# Mutating a minibinder against a peroxiredoxin

The target is a thioredoxin-dependent peroxiredoxin.

Target sequence: MNTPTLGQAVPDFQAESTSGGTFRLSQRHGRPLVLYFYPKDSTPGCTQEGQDFRDLYPEFQKLGADIVGVSRDSLKSHERFRCKYGFPFELLSDGDEALCRLFDVIRLKNMYGKQVRGIERSTFLIDAEGRLAAEWRKVSVKGHAEEVLRAVAGLAAKTSA

Starting binder: MKAIIKREIEVMREIEKVFGKDERKVERLMKEVEDLMVEAEKDLDDMDEYYGIIMKEFEKLLKKNPSLKEYYQRVFARYEKRIEKLEQ

Backbone model:
């Protein structure tokens, strides 16, 4: 399966969701989707990123967009994380790394001579037609959610025009 | 530079300085490195930058004393277990 490229249809995928069922991308067409990958639940950077998206969520909703977070943590971990910080959006459990492989977000790091695999913080904007409209890799959390919101707004402006 | 990062580099340099000379001090300083790694995970928002800076210093110190590698690998293993508990 090839990694999605800008302007191309994102291959369909599914994952377990905090919504209590299976998330399937093809069932979510019709609205822009912000899909963000983060390394690990309940860590400070991932908490701040989730809070930033949470705080802007009403603005994303006004633009007709939704937000979904992804990490390799279990659904149980995701539910604790989501509930503790009041995230209004779904978190997907990618324990088998299927989504990570599709979007090519796993990186190897050498930590004291030991290879450690982890998610490189990344965000993908998928338009209402299911095409990749924007991507951010090697994301720094500061200012990121606002940047993504601007991209969603740019997408909505094209649709309205 | 964040104070946590600056302190960790200072401790790493002290470890190299006393390595092979004062094992009790090395052990105490290695525990401080472990604690600083946990503190960094709690307090810093750019862990990739943190790891990059620390690994650069580690590589310099490793050239001076290759035996440091196994000590830091044990510290890292303990740190990983502690971070796993934070998730709970």
């Amino acid at each position: 399966m090839n990694t999605p490229t800008l302007g191309q249809a994102v291959p369909d995928f599914q994952a377990e969701s905090t919504s209590g069922g299976t998330f399937r991308l093809s069932q979510r067409h019709g609205r822009p989707l912000v899909l963000y990958f983060y390394p690990k639940d309940s860590t400070p950077g991932c908490t701040q990123e989730g809070q930033d998206f949470r705080d802007l969520y009403p603005e994303f909703q006004k633009l007709g967009a939704d937000i979904v977070g992804v990490s390799r943590d279990s659904l149980k971990s995701h539910e604790r994380f989501r509930c503790k910080y009041g995230f209004p959006f779904e978190l997907l459990s990618d324990g088998d790394e299927a989504l990570c492989r599709l979007f090519d977000v796993i990186r190897l790091k050498n930590m004291y001579g030991k290879q450690v695999r982890g998610i490189e913080r990344s965000t993908f904007l998928i338009d209402a037609e299911g095409r990749l409209a924007a991507e951010w890799r090697k994301v720094s959390v500061k200012g990121h959610a606002e940047e993504v919101l601007r991209a969603v707004a740019g997408l909505a402006a094209k649709t309205s025009a | 530079m964040k104070a946590i990062i600056k302190r960790e580099i200072e401790v790493m340099r002290e470890i190299e300085k006393v390595f092979g000379k004062d094992e009790r001090k090395v052990e105490r300083l290695m525990k401080e490195v472990e604690d600083l790694m946990v503190e960094a995970e709690k307090d810093l928002d750019d862990m990739d930058e943190y790891y990059g800076i620390i690994m650069k210093e580690f590589e310099k110190l490793l050239k001076k004393n290759p035996s440091l590698k196994e000590y830091y690998q044990r510290v890292f293993a303990r740190y990983e277990k502690r971070i796993e508990k934070l998730e709970q």

All structures and outcomes here are computed predictions, with no experimental check behind them.

## Around the target's Y112 and P44

The first candidate carries I54→Y, and the predicted verdict is weaker binding. In the starting binder, I54 on helix 3 only grazes the target's Y112. With tyrosine there, the complex cannot be modelled reliably, perhaps because the ring needs more room. The start remains the reference, meaning the best design so far and the basis of the next candidate.

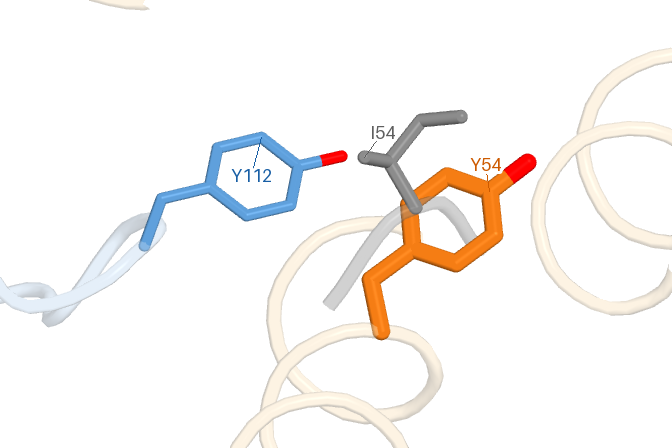
I54→Y beside target Y112, with the old side chain in gray, the new one in orange and the target in blue. Throughout, dashed lines are the polar contacts of just the one model drawn; only those that persist from model to model count as bonds in the text.

Consider D45→L, which is predicted to improve binding. The aspartate, in a binder loop, barely reaches target V141, whereas leucine rests against target P44. Proline's nonpolar ring plausibly suits a hydrocarbon neighbour better than a charged one. Elsewhere, binder E87 gains packing against target K40. This candidate becomes the reference.

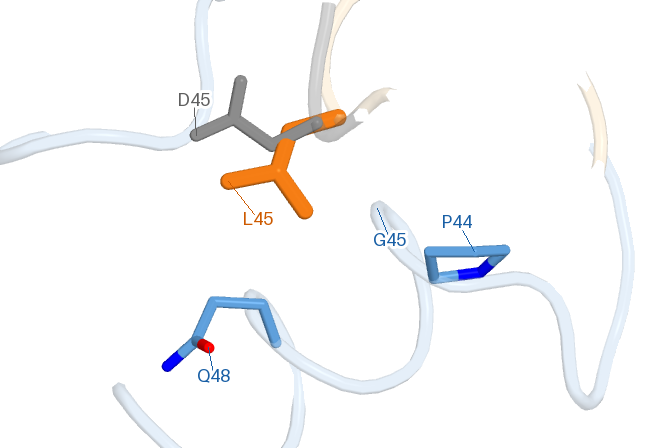
D45→L with target P44, G45 and Q48.

In terms of predicted binding, G52→A/Q73→E makes the binder inferior to the reference. Position 52 on helix 3 has no lasting target contact either way. Q73 on helix 4 lies against target Y112 and hydrogen bonds to its backbone, while glutamate hardly touches it. Losing the amide's hydrogen bond donor may be the cost, though the two mutations are not separated. New Y112 contacts from binder E8, M37 and I54 do not compensate.

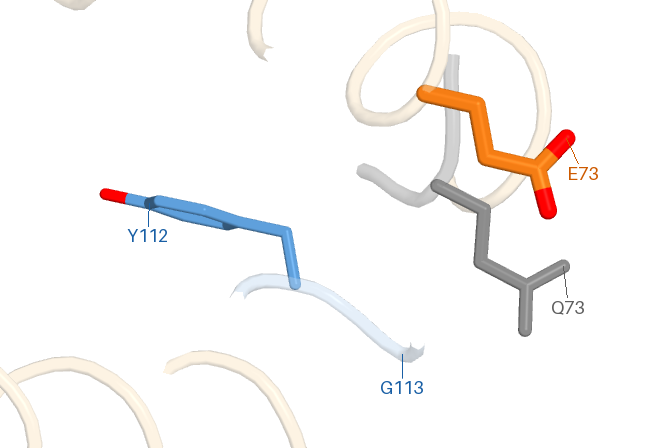
Q73→E with target Y112 and G113.

Now, when it comes to E41→A/L44→R, modelled binding gets far worse. E41 on binder helix 2 brushes target T43 and P44, and L44 in the following loop brushes P44 and G45. The variant has no dependable placement. Arginine may be a poor fit beside this largely nonpolar patch, but such faint contacts do not explain so large a drop.

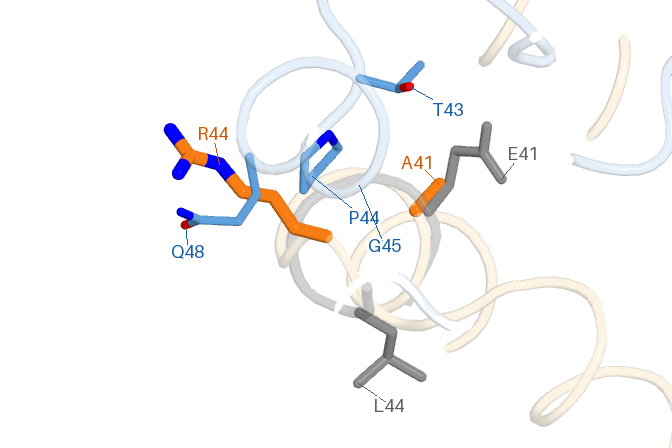
E41→A/L44→R laid onto the reference pose, with target T43, P44, G45 and Q48.

## Helices 4 and 2, facing the target's K114 and P44

Introduce A77→D and what you get is no real shift in predicted binding. The alanine on helix 4 makes no consistent contact, while aspartate forms a salt bridge with target K114. The attraction may only repay the cost of drawing both charges away from water. The reference keeps A77.

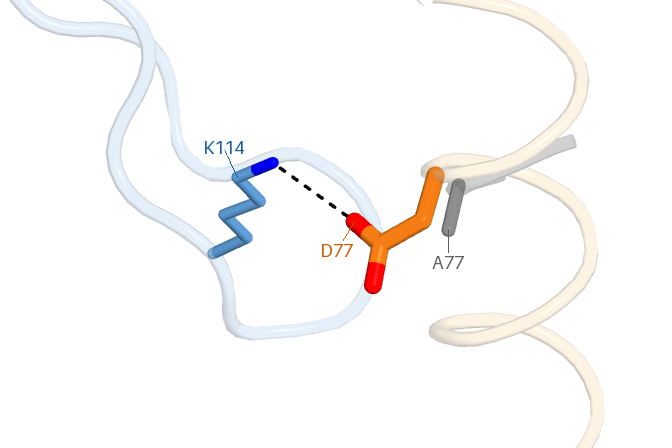
A77→D with target K114.

For K42→I, the computed verdict is a less stable complex. The lysine on helix 2 skims target P44. Isoleucine makes no steady contact, and binder L45 also loses its packing on P44, so the harm may come from unsettling the neighbouring loop. An added contact between binder E87 and target S42 does not rescue the candidate.

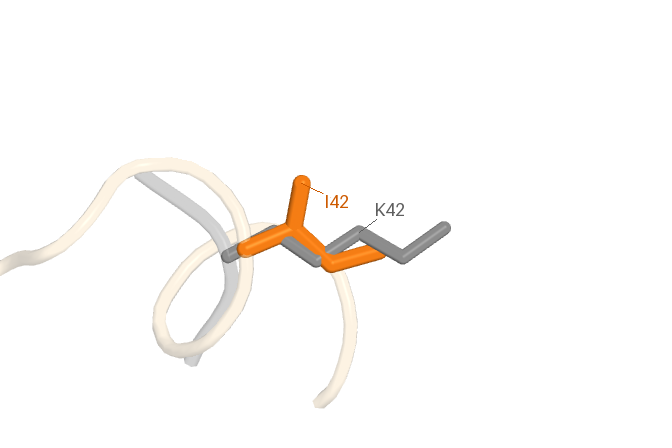
K42→I with the old binder laid onto the new pose and no target residue close enough to draw.

Consider E8→L/K42→M, which is expected to worsen binding greatly. In the reference, E8 on helix 1 lightly touches target Y112, as K42 does P44. Replacing both charges with nonpolar side chains leaves no convincing bound structure, and the blame cannot be assigned to either mutation.

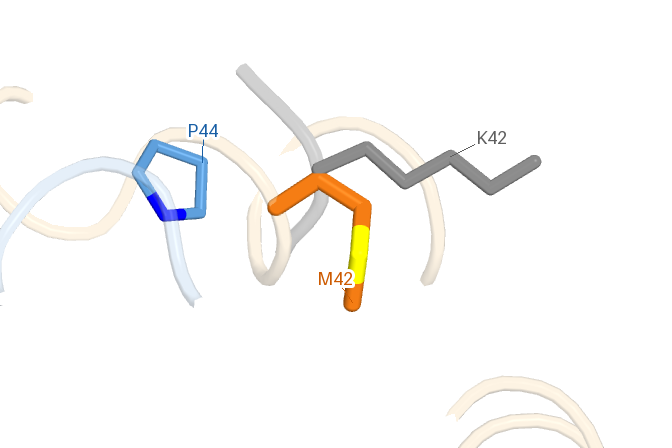
K42→M laid onto the reference pose, with target P44.

As for binding the target, K42→Y is predicted to fall short of the reference. The lysine's slight contact with target P44 gives way to an uncertain pose. Since isoleucine also fares worse, this position may prefer a flexible, charged side chain despite the proline nearby.

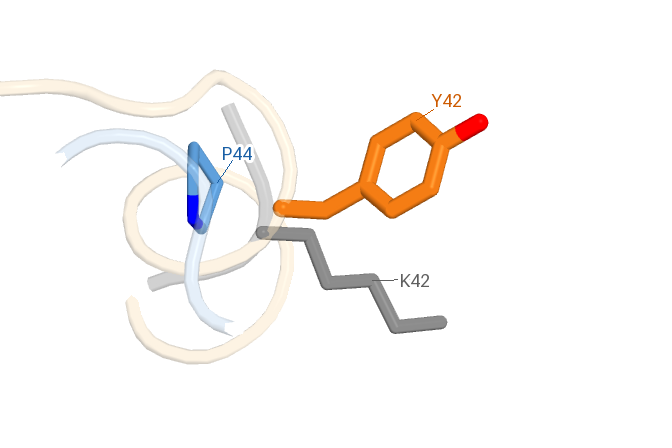
K42→Y laid onto the reference pose, with target P44.

When it comes to E80→D, predicted binding gets much worse. E80 on helix 4 forms a salt bridge with target K114, and the aspartate variant cannot be placed with confidence. The charge is unchanged but the side chain is a carbon shorter, so reach may matter here. Aspartate's lower tendency to form helices could also contribute.

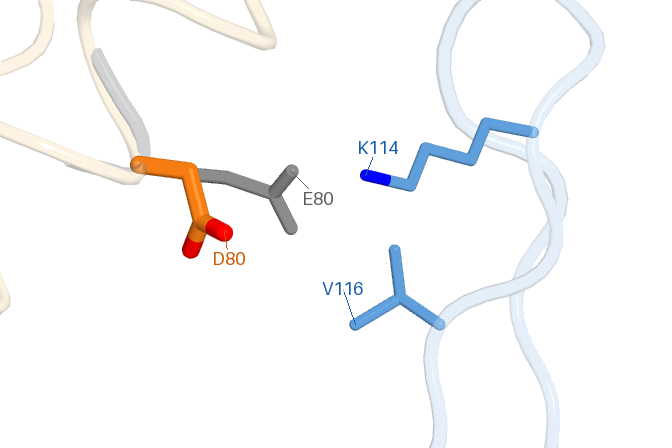
E80→D laid onto the reference pose, with target K114 and V116.

Introduce E41→Y/D43→N and what you get is an improvement in modelled binding. Both sit on helix 2. Where glutamate only grazes target T43 and P44, tyrosine settles against T43, while position 43 keeps its faint contact with P44. The ring's broad surface is a plausible cause, but removing two negative charges might help too. Both mutations join L45 in the new reference.

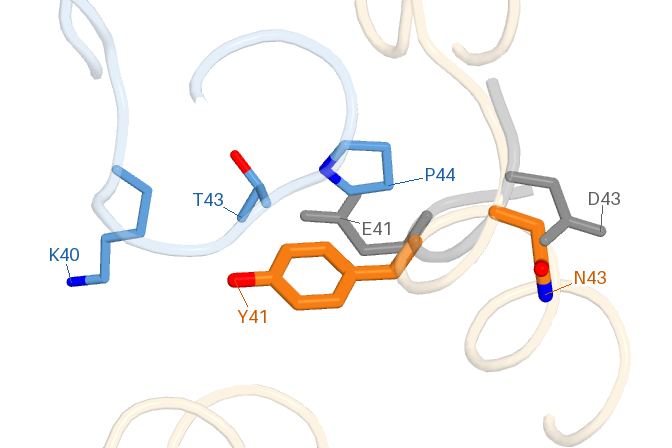
E41→Y/D43→N with target K40, T43 and P44.

## The target's N110 to V116 segment

With E27→R/M55→N, the predicted verdict is roughly neutral for binding. Position 27 on helix 2 stays out of the interface. M55 on helix 3 lies against target M111 and Y112, whereas asparagine meets N110 and hydrogen bonds to the Y112 backbone. Y112 also changes partners, gaining binder E8, M12 and V33 while losing Q73 and F76. The gains and losses seem to cancel, and neither mutation is kept.

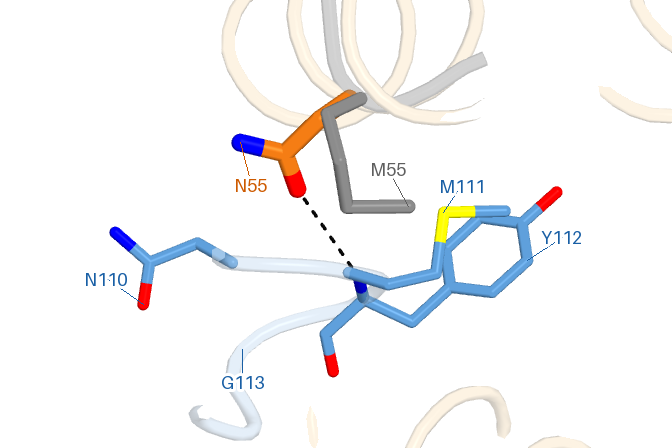
M55→N with target N110, M111, Y112 and G113.

Consider F58→D/F76→L, which sharply worsens predicted binding. F58 on helix 3 presses against target Y112, and F76 on helix 4 spans M111, Y112, K114 and V116. Without these rings, no reliable complex emerges. Adding a charge and shrinking the nonpolar surface probably spoil the fit, though each mutation's share is unknown.

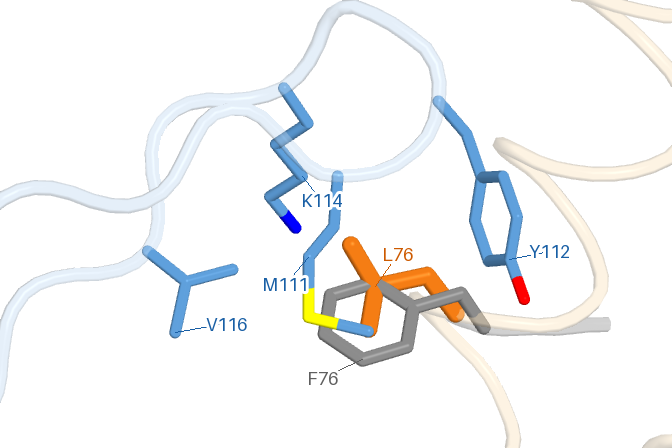
F76→L with target M111, Y112, K114 and V116.

In terms of computed binding, M55→D/A77→D makes the binder superior to the reference. Position 55 trades target M111 and Y112 for N110, and the previously unengaged position 77 forms a salt bridge with K114. Target Y112 again leaves binder Q73 and F76, hydrogen bonding to E8 and nestling against M12 and V33.

A77→D alone is neutral on an earlier reference, and so is the similar rearrangement with E27→R/M55→N, so the contacts do not fully explain the gain. Extra negative charge may suit a segment flanked by target K109 and K114. Both aspartates are carried forward.

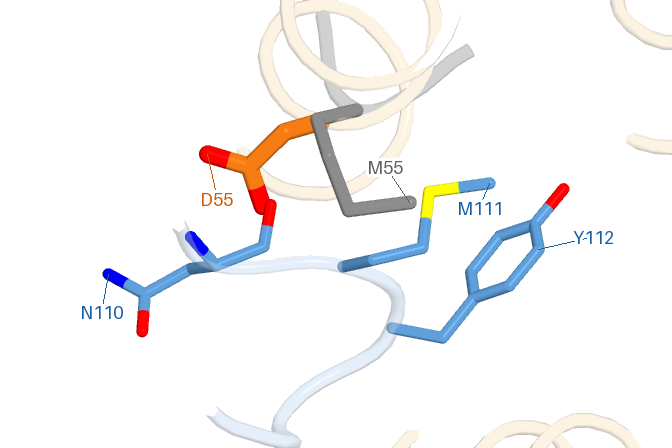
M55→D with target N110, M111 and Y112.

## Nonpolar contacts at the target's Y112 and P44

Now, with V33→F/K42→L, expected binding gets far worse. Both are on helix 2, where V33 sits against target Y112 and K42 just reaches P44. The variant's pose is unresolved. Phenylalanine may crowd Y112, and leucine is another nonpolar replacement for K42, so either could be responsible.

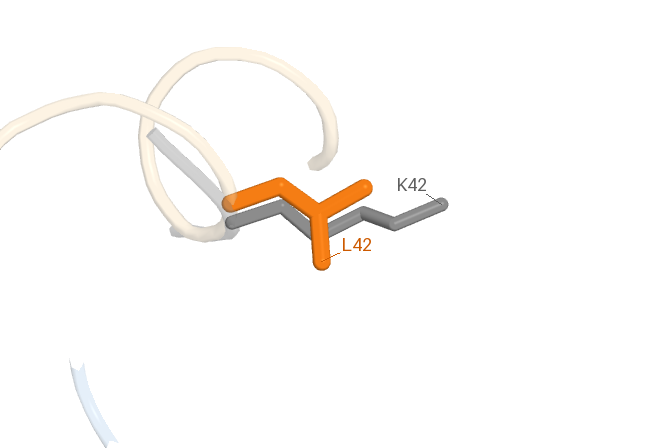
K42→L laid onto the reference pose, with no target residue near enough to draw.

Introduce L45→V/F76→V and what you get is a decline in predicted binding. In the loop, valine keeps leucine's contacts with target P44 and G45 and adds V141. On helix 4, V76 retains target M111 and K114 but swaps V116 for Y112. Binder Y79 gains M111 and E80 regains its bridge to K114, yet binder Y50 and I54 lose M111, and Y51 loses V116. Looser packing along helix 3 may outweigh the additions. The reference stands.

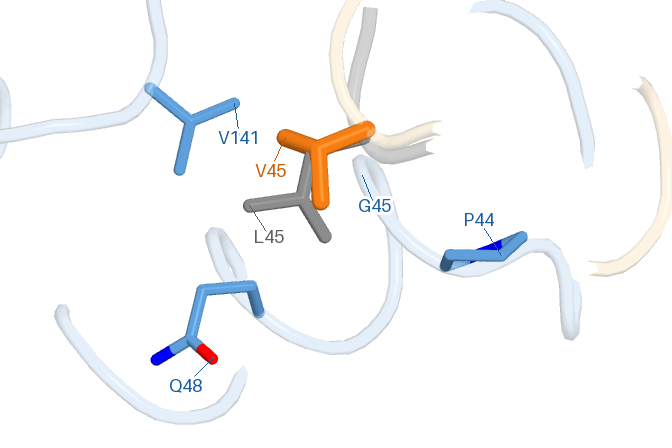
L45→V with target P44, G45, Q48 and V141.

## The whole interface

The best design carries E41→Y/D43→N/D45→L/M55→D/A77→D. It is predicted to bind far better than the start, with a confidently modelled interface.

Final binder: MKAIIKREIEVMREIEKVFGKDERKVERLMKEVEDLMVEAYKNLLDMDEYYGIIDKEFEKLLKKNPSLKEYYQRVFDRYEKRIEKLEQ

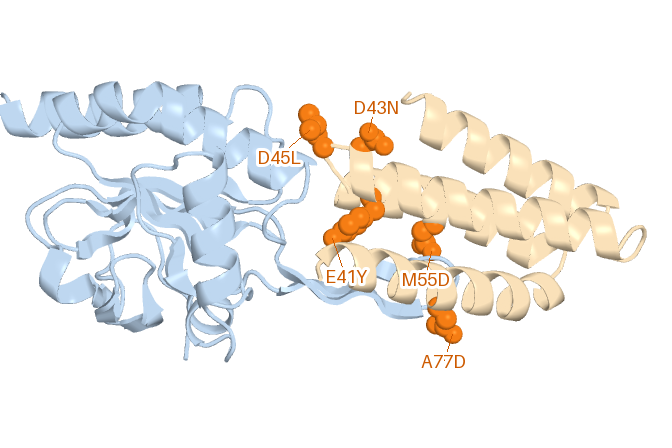
The final complex, with the target in pale blue, the binder in pale orange and side chains that differ from the start as orange spheres.

The predictions favor a nonpolar, aromatic-rich cradle for the target's M111, Y112 and V116, built from binder M12, V33, M37, Y50, Y51, I54, F58, Y72 and F76. Polar partners complete it: binder E8 hydrogen bonds to target Y112, and Q73 to the backbone of G113. Acidic side chains face the target's lysines, with D48 at K109, D77 at K114 and E87 at K40, while D55 lies against target N110. At the target's T43, P44 and G45, the predictions favor leucine at binder position 45 and tyrosine at 41, the latter tested only alongside N43.

They argue against nonpolar or aromatic replacements for binder K42, tyrosine at 54 and a shorter acid at 80. Paired mutations also suggest, less conclusively, avoiding a charge at 44, 58 or 73, extra bulk at 33 and a smaller side chain at 76.